# Fitting a nanobody to a DUF2442 domain-containing protein

The site on this DUF2442 domain-containing protein from Alphaproteobacteria poses a mixed chemical problem. Its tyrosine rings invite nonpolar packing, but they lie among aspartates and glutamates, which are costly to strip of water unless given a polar partner. All structures here were predicted, and every verdict on binding was computed from their interfaces rather than measured.

Target sequence: MYYIAKATANPDFTVTIEWQHGPTSIVDFKPTIAKGKVFTPLADVAFFTGKLYVAEDGYYLGWPVEIDFSADSLWYRTHPDDLKRDYPDVAAE

Starting nanobody: QLQLVESGGGLVQAGGSMRLSCAASRNIRYDIVGWHRQAPGKQRELVAKIDPLGTDYADSVKGRFTISRDNTKNTVYLQMNSLKVEDTAVYYCAALDIRRLEYYWGQGTQVTVSS

Predicted starting complex, target first:
Amino acid sequence: MYYIAKATANPDFTVTIEWQHGPTSIVDFKPTIAKGKVFTPLADVAFFTGKLYVAEDGYYLGWPVEIDFSADSLWYRTHPDDLKRDYPDVAAE
Amino acid sequence: QLQLVESGGGLVQAGGSMRLSCAASRNIRYDIVGWHRQAPGKQRELVAKIDPLGTDYADSVKGRFTISRDNTKNTVYLQMNSLKVEDTAVYYCAALDIRRLEYYWGQGTQVTVSS
């Protein structure tokens, strides 16, 4: 199970994540923003960069209008080999 | 879409026990399922989570709370023992659909622990 130590939202609509167990990832949020609907506020660069928060327990990050992402989801987005290792039946499909 | 419905909340005296249920609209045997809680004026916090690899708990509930899963009923449980007034919160079930990497929330159930 994965936990976030620190996260920084960048003007190119990426988030740099420092994980509690040491690594760093960069997550591209442009595809998420393109879904629209509840994610539409993220298209405002001032909101995206200025309002990002990380939970005190490190289990999720998000933005104030109930937009959040679990640390586990962000880890597997950036580590597909770990997804295959941990969930081989799902990854084989 | 994954739908989650919590039940089992209510009023209980301190020192008592309560079991919450989270019923899913489909099989969740591969998904990461967690219980979160939010007390008034506080940030929502993870209480416990379960996946095929194991379980994890917040330090404040270790030894008192147990998360479990019944895959035949598509249901995740939170057994809460030795309840304290500080356990009073709205309890939310949440699941990461591991196939889509999408996160779904239930509507919550109130737990109130009286002294």

Residues are numbered sequentially along each chain, without an antibody numbering scheme. Each round mutated the running best nanobody.

## Round 1: Leu101 to Gly

After Leu101 was changed to Gly, predicted affinity was lower. This CDR3 leucine had rested against the target's helical Tyr76 and Arg77, and without it the nanobody could not be placed reliably. Glycine removes the side chain and loosens the backbone, either of which could have hurt.

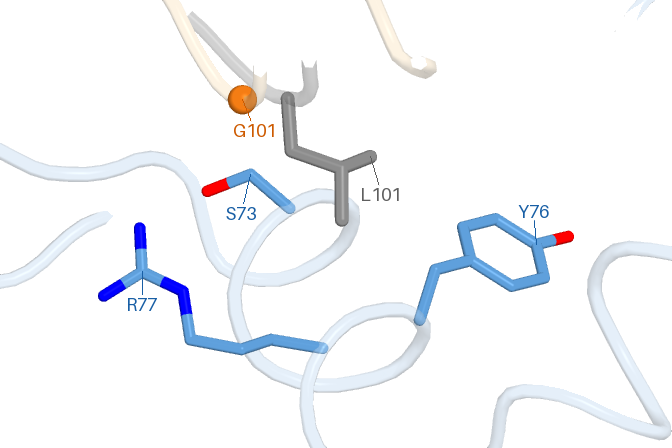
Leu101 to Gly, with the old side chain in gray, the new residue in orange and target Ser73, Tyr76 and Arg77 in blue. These views use one predicted model apiece and draw its polar contacts as dashes; the description keeps to bonds found in a majority of the models.

## Round 2: Ile32 to Tyr

Modelled binding by the Ile32 to Tyr variant trailed that of the running best. In CDR1, isoleucine had lain against target Asp72. Tyrosine yielded no trustworthy complex, perhaps because its ring needed more room.

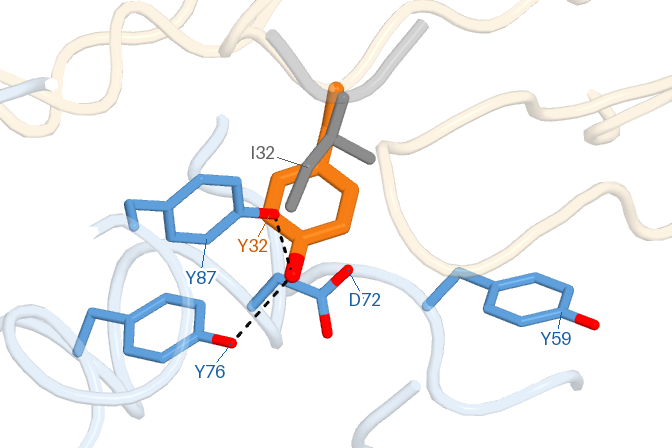
Ile32 to Tyr beside target Tyr59, Asp72, Tyr76 and Tyr87.

## Round 3: Leu96 to Phe and Leu101 to Gly

With Leu96 to Phe and Leu101 to Gly, the computed association deteriorated. CDR3's Leu96 had contacted target Asp72 and Ser73, but the variant's placement was uncertain. Since Gly101 was already unfavorable alone, the effect of phenylalanine remained unknown.

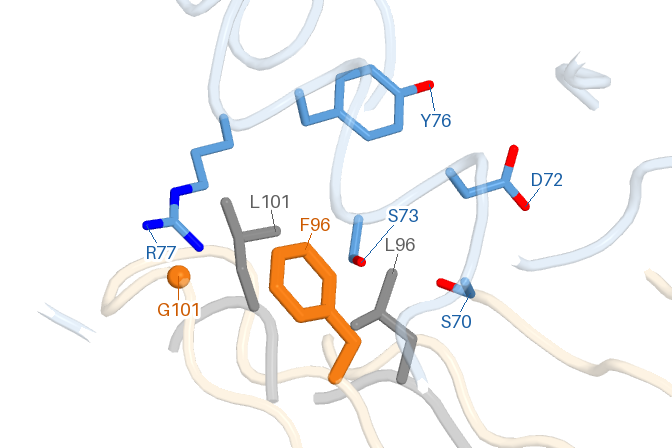
Leu96 to Phe and Leu101 to Gly near target Asp72, Ser73, Tyr76 and Arg77.

## Round 4: Asp51 to Ser

After Asp51 became Ser, predicted affinity was higher, and the mutation was carried forward. Both residues only grazed target Met1 and Tyr87 from CDR2, so contacts did not explain the gain. Removing a negative charge may have eased repulsion from the acidic target.

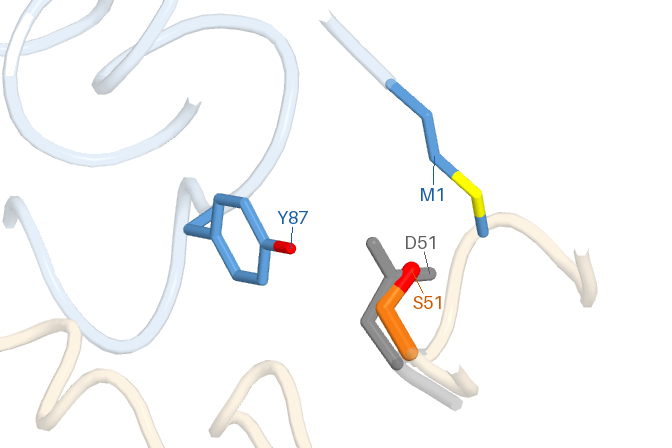
Asp51 to Ser with target Met1 and Tyr87.

## Round 5: Tyr103 to Glu

Predicted binding by the Tyr103 to Glu variant far surpassed that of the running best, and the mutation was kept. The CDR3 tyrosine had leaned on target Ser70, a strand residue. Glutamate preserved that contact and added a hydrogen bond to it, although it also brought a like charge near target Asp68. The new bond or the loss of a bulky ring may have outweighed the repulsion.

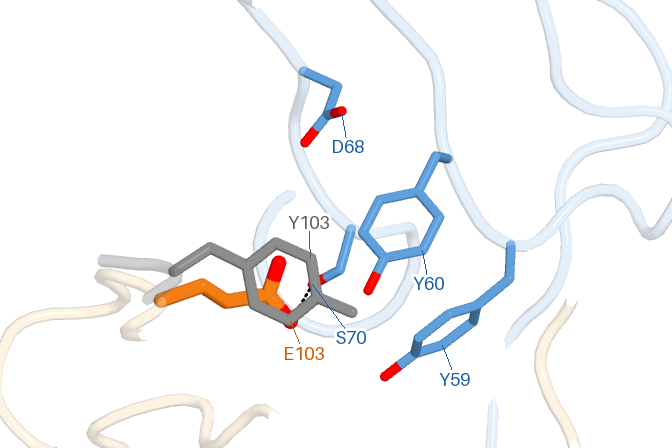
Tyr103 to Glu near target Tyr59, Tyr60, Asp68 and Ser70.

## Round 6: Gly54 to Tyr and Leu101 to Gly

With Gly54 to Tyr and Leu101 to Gly, the modelled association weakened. The new CDR2 tyrosine settled against target Met1, while Gly101 gave up target Tyr76 and Arg77. Elsewhere, binder Ile32 reached target Tyr87, and binder Glu103 hydrogen-bonded to the backbone of target Ser70. These additions apparently could not replace the leucine.

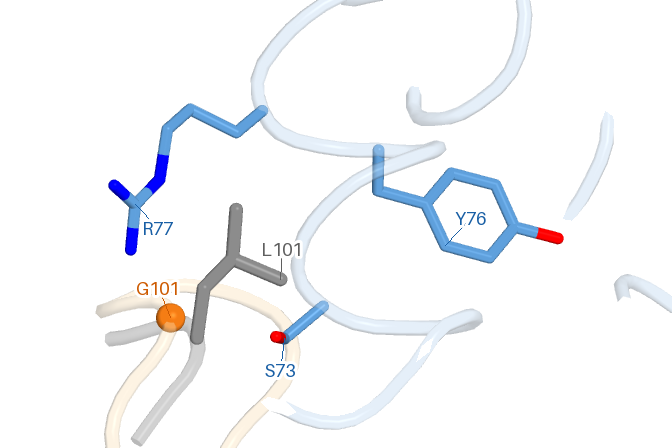
Leu101 to Gly beside target Ser73, Tyr76 and Arg77.

## Round 7: Thr55 to Tyr

After Thr55 was changed to Tyr, expected affinity was about the same, so threonine stayed. Either side chain merely brushed target Met1, suggesting that this CDR2 position offered a larger ring little to grip.

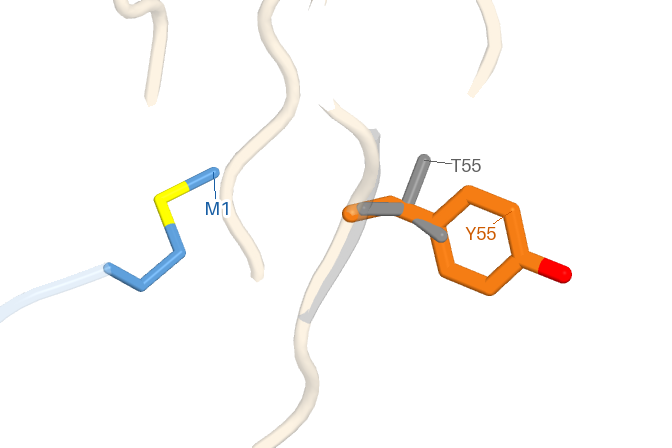
Thr55 to Tyr with target Met1.

## Round 8: Leu96 to Asp

Computed binding by the Leu96 to Asp variant fell far behind that of the running best, and no dependable bound arrangement emerged. Leucine had covered target Asp72 and Ser73. Aspartate there would probably press two negative charges together while shielding them from water.

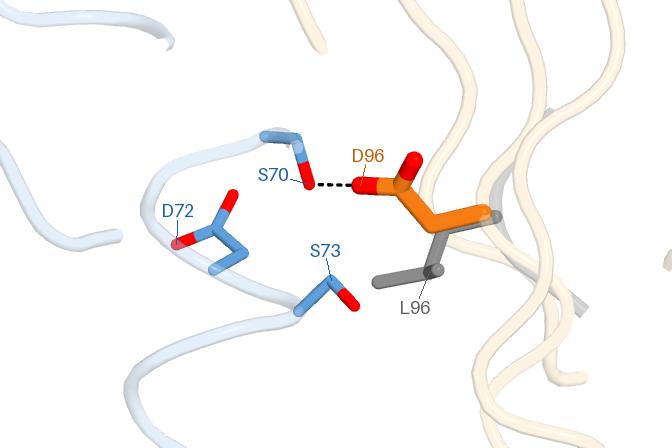
Leu96 to Asp near target Ser70, Asp72 and Ser73.

## Round 9: Glu103 to His

With Glu103 to His, the predicted association deteriorated. Histidine kept both the packing and the hydrogen bond with target Ser70 and removed the like charge near target Asp68, so the contacts did not account for the loss. Like tyrosine, it may have fitted less well because of its rigid ring.

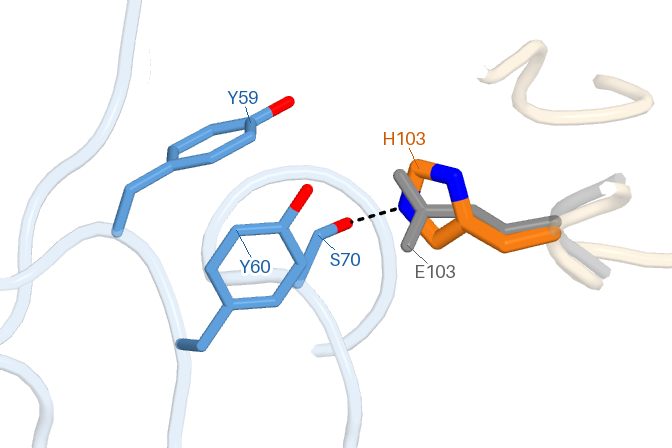
Glu103 to His beside target Tyr59, Tyr60 and Ser70.

## Round 10: Pro52 to Ile and Leu53 to Gln

After the mutations Pro52 to Ile and Leu53 to Gln, modelled affinity was essentially unchanged, and neither was kept. In CDR2, position 52 still met target Tyr87 and position 53 still met target Asp86. The new pair seemed to supply equivalent packing.

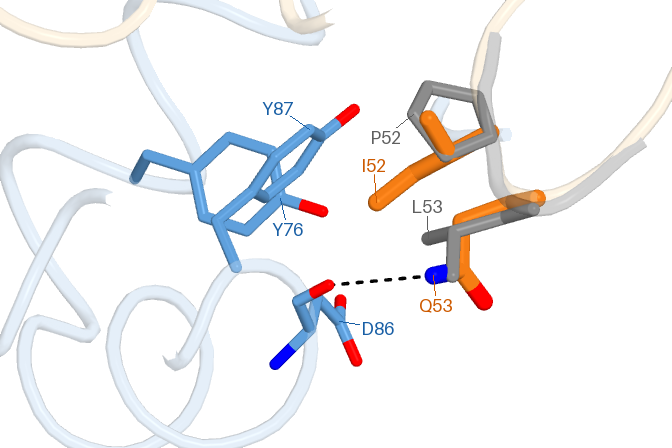
Pro52 to Ile and Leu53 to Gln with target Tyr76, Asp86 and Tyr87.

## Round 11: Leu53 to Pro

Predicted binding by the Leu53 to Pro variant trailed that of the running best. Proline lost the contact with target Asp86 and only skimmed target Tyr87. A salt bridge appeared between binder Glu102 and target Lys35, but apparently did not offset proline's shorter reach or constrained backbone.

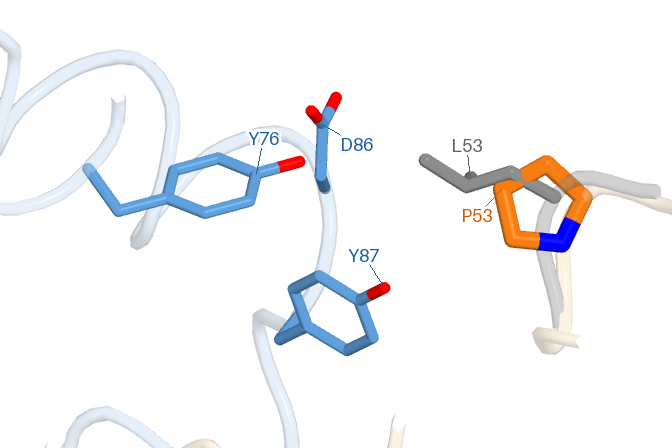
Leu53 to Pro near target Tyr76, Asp86 and Tyr87.

## Round 12: Tyr30 to Ile and Leu101 to Val

With Tyr30 to Ile and Leu101 to Val, the computed association deteriorated sharply. The CDR1 tyrosine had rested on target Asp89 and Val90, which isoleucine scarcely reached. The shorter Val101 kept target Tyr76 but exchanged Arg77 for Ser73. Binder Leu46 and Ile98 also lost target Tyr3 and Val90, respectively, although binder Glu103 gained a hydrogen bond to the backbone of target Ser70. Packing seemed to loosen broadly, and neither mutation could be blamed alone.

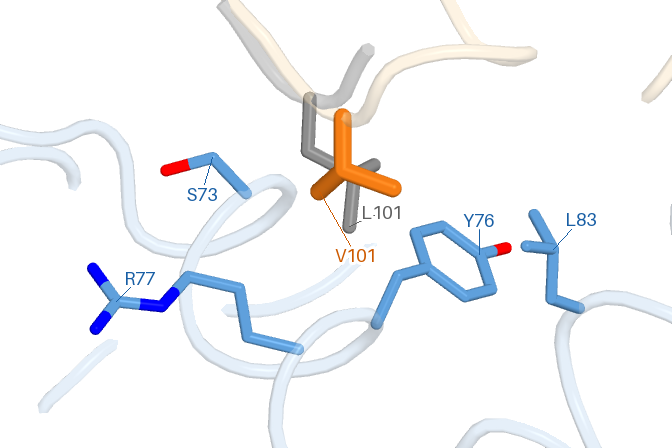
Leu101 to Val among target Ser73, Tyr76, Arg77 and Leu83.

## Round 13: Ile32 to Tyr

After Ile32 was changed to Tyr, now alongside Ser51 and Glu103, predicted affinity was much lower. Where isoleucine had fitted against target Asp72, tyrosine again left the complex uncertain, reinforcing the inference that space was limited.

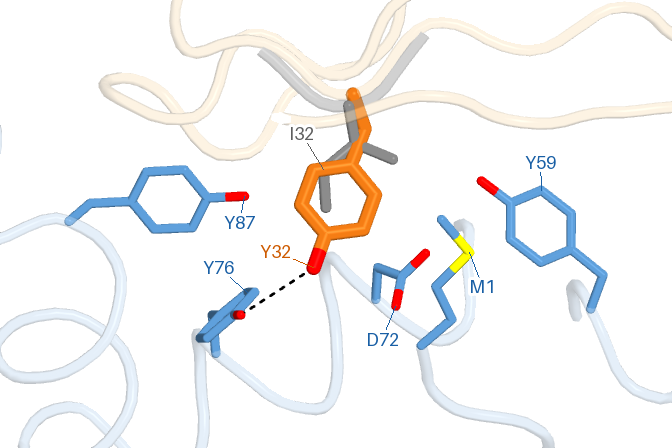
Ile32 to Tyr with target Met1, Tyr59, Asp72, Tyr76 and Tyr87.

## Round 14: Tyr30 to Thr and Glu103 to Thr

Modelled binding by the variant combining Tyr30 to Thr and Glu103 to Thr surpassed that of the running best, and both were carried forward. Thr30 kept target Val90 but let go of Asp89. Thr103 lost the hydrogen bond to target Ser70 and hardly contacted it, but no longer set a negative charge beside target Asp68. Relieving that repulsion without adding a ring may have helped, though the two mutations were not tested separately.

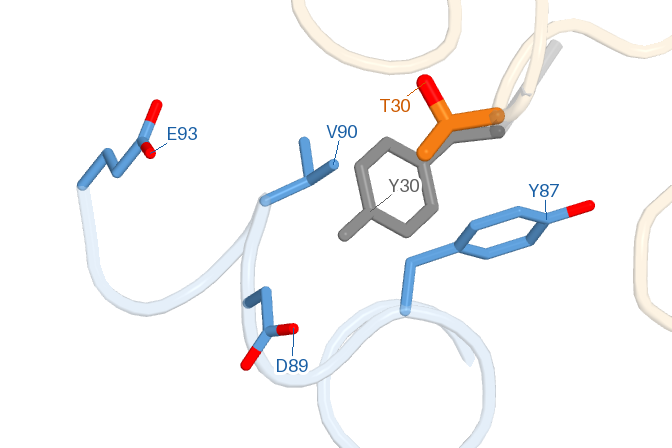
Tyr30 to Thr near target Tyr87, Asp89, Val90 and Glu93.

## Round 15: Thr30 to Asp and Pro52 to Glu

With Thr30 to Asp and Pro52 to Glu, the predicted association weakened greatly. Asp30 still touched target Val90, whereas Glu52 lost target Tyr87 and found no lasting partner. The lost packing, or two added carboxylates facing an acidic stretch of the target, could explain the drop.

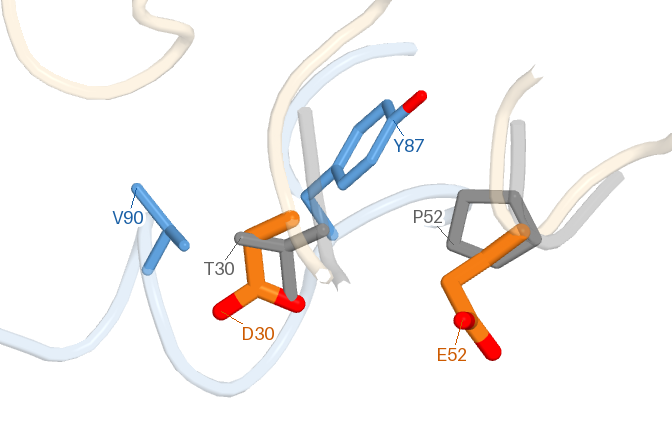
Thr30 to Asp and Pro52 to Glu with target Tyr87 and Val90.

## Round 16: Gly54 to Phe and Leu101 to Ile

After the mutations Gly54 to Phe and Leu101 to Ile, computed affinity was far lower. Phenylalanine lay against target Met1, which glycine had only grazed, and isoleucine retained target Tyr76 and Arg77 while adding Ser73. The contacts therefore offered no explanation. CDR2 may have needed glycine's flexibility, or CDR3 may have resisted a side chain branched next to the backbone.

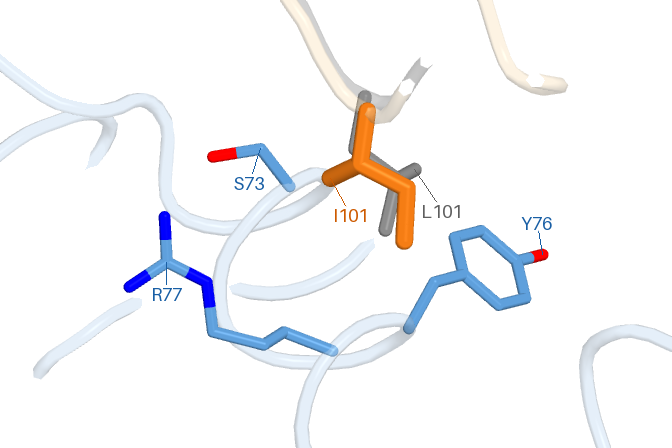
Leu101 to Ile beside target Ser73, Tyr76 and Arg77.

## The resulting design

The best design overall came from round 14 and was predicted to bind far better than the start. Its net mutations were Tyr30 to Thr, Asp51 to Ser and Tyr103 to Thr.

Final nanobody: QLQLVESGGGLVQAGGSMRLSCAASRNIRTDIVGWHRQAPGKQRELVAKISPLGTDYADSVKGRFTISRDNTKNTVYLQMNSLKVEDTAVYYCAALDIRRLETYWGQGTQVTVSS

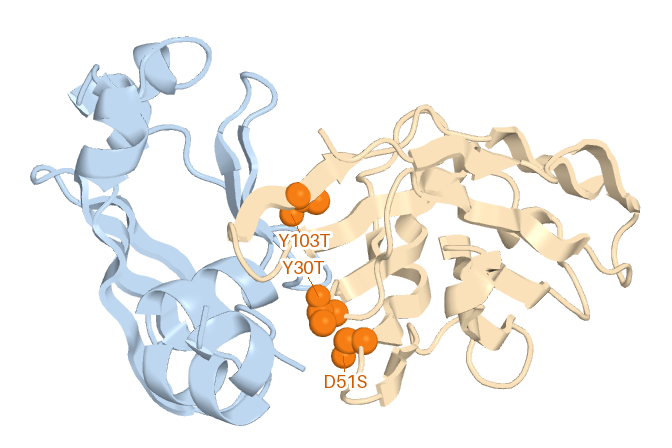
The final complex, with the target in pale blue, the binder in pale orange and the side chains that differ from the start as orange spheres.

## What this target wants from a binder

In the confidently modelled final complex, CDR3 supplied nonpolar packing: Leu96 on target Asp72 and Ser73, Leu101 on target Tyr76 and Arg77, and Ile98 among target Tyr76, Leu83, Tyr87 and Val90. Binder Arg44, Lys49 and Arg99 formed salt bridges with target Asp68, Asp72 and Glu93, respectively, while framework His36 and Leu46 met target Tyr59. Of these binder positions, only 96 and 101 were varied.

The predictions favor keeping both of those leucines, isoleucine at 32, and side chains at 52 and 53 that reach target Tyr87 and Asp86. They also favor small, neutral, polar residues: serine at 51 and, as a pair, threonines at 30 and 103. They disfavor aspartate at 96, acids at 30 and 52 together, tyrosine at 32, proline at 53, glycine at 101 and aromatic rings at 103. Extra contact from a ring at 54 did not rescue either design that paired it with a replacement for Leu101.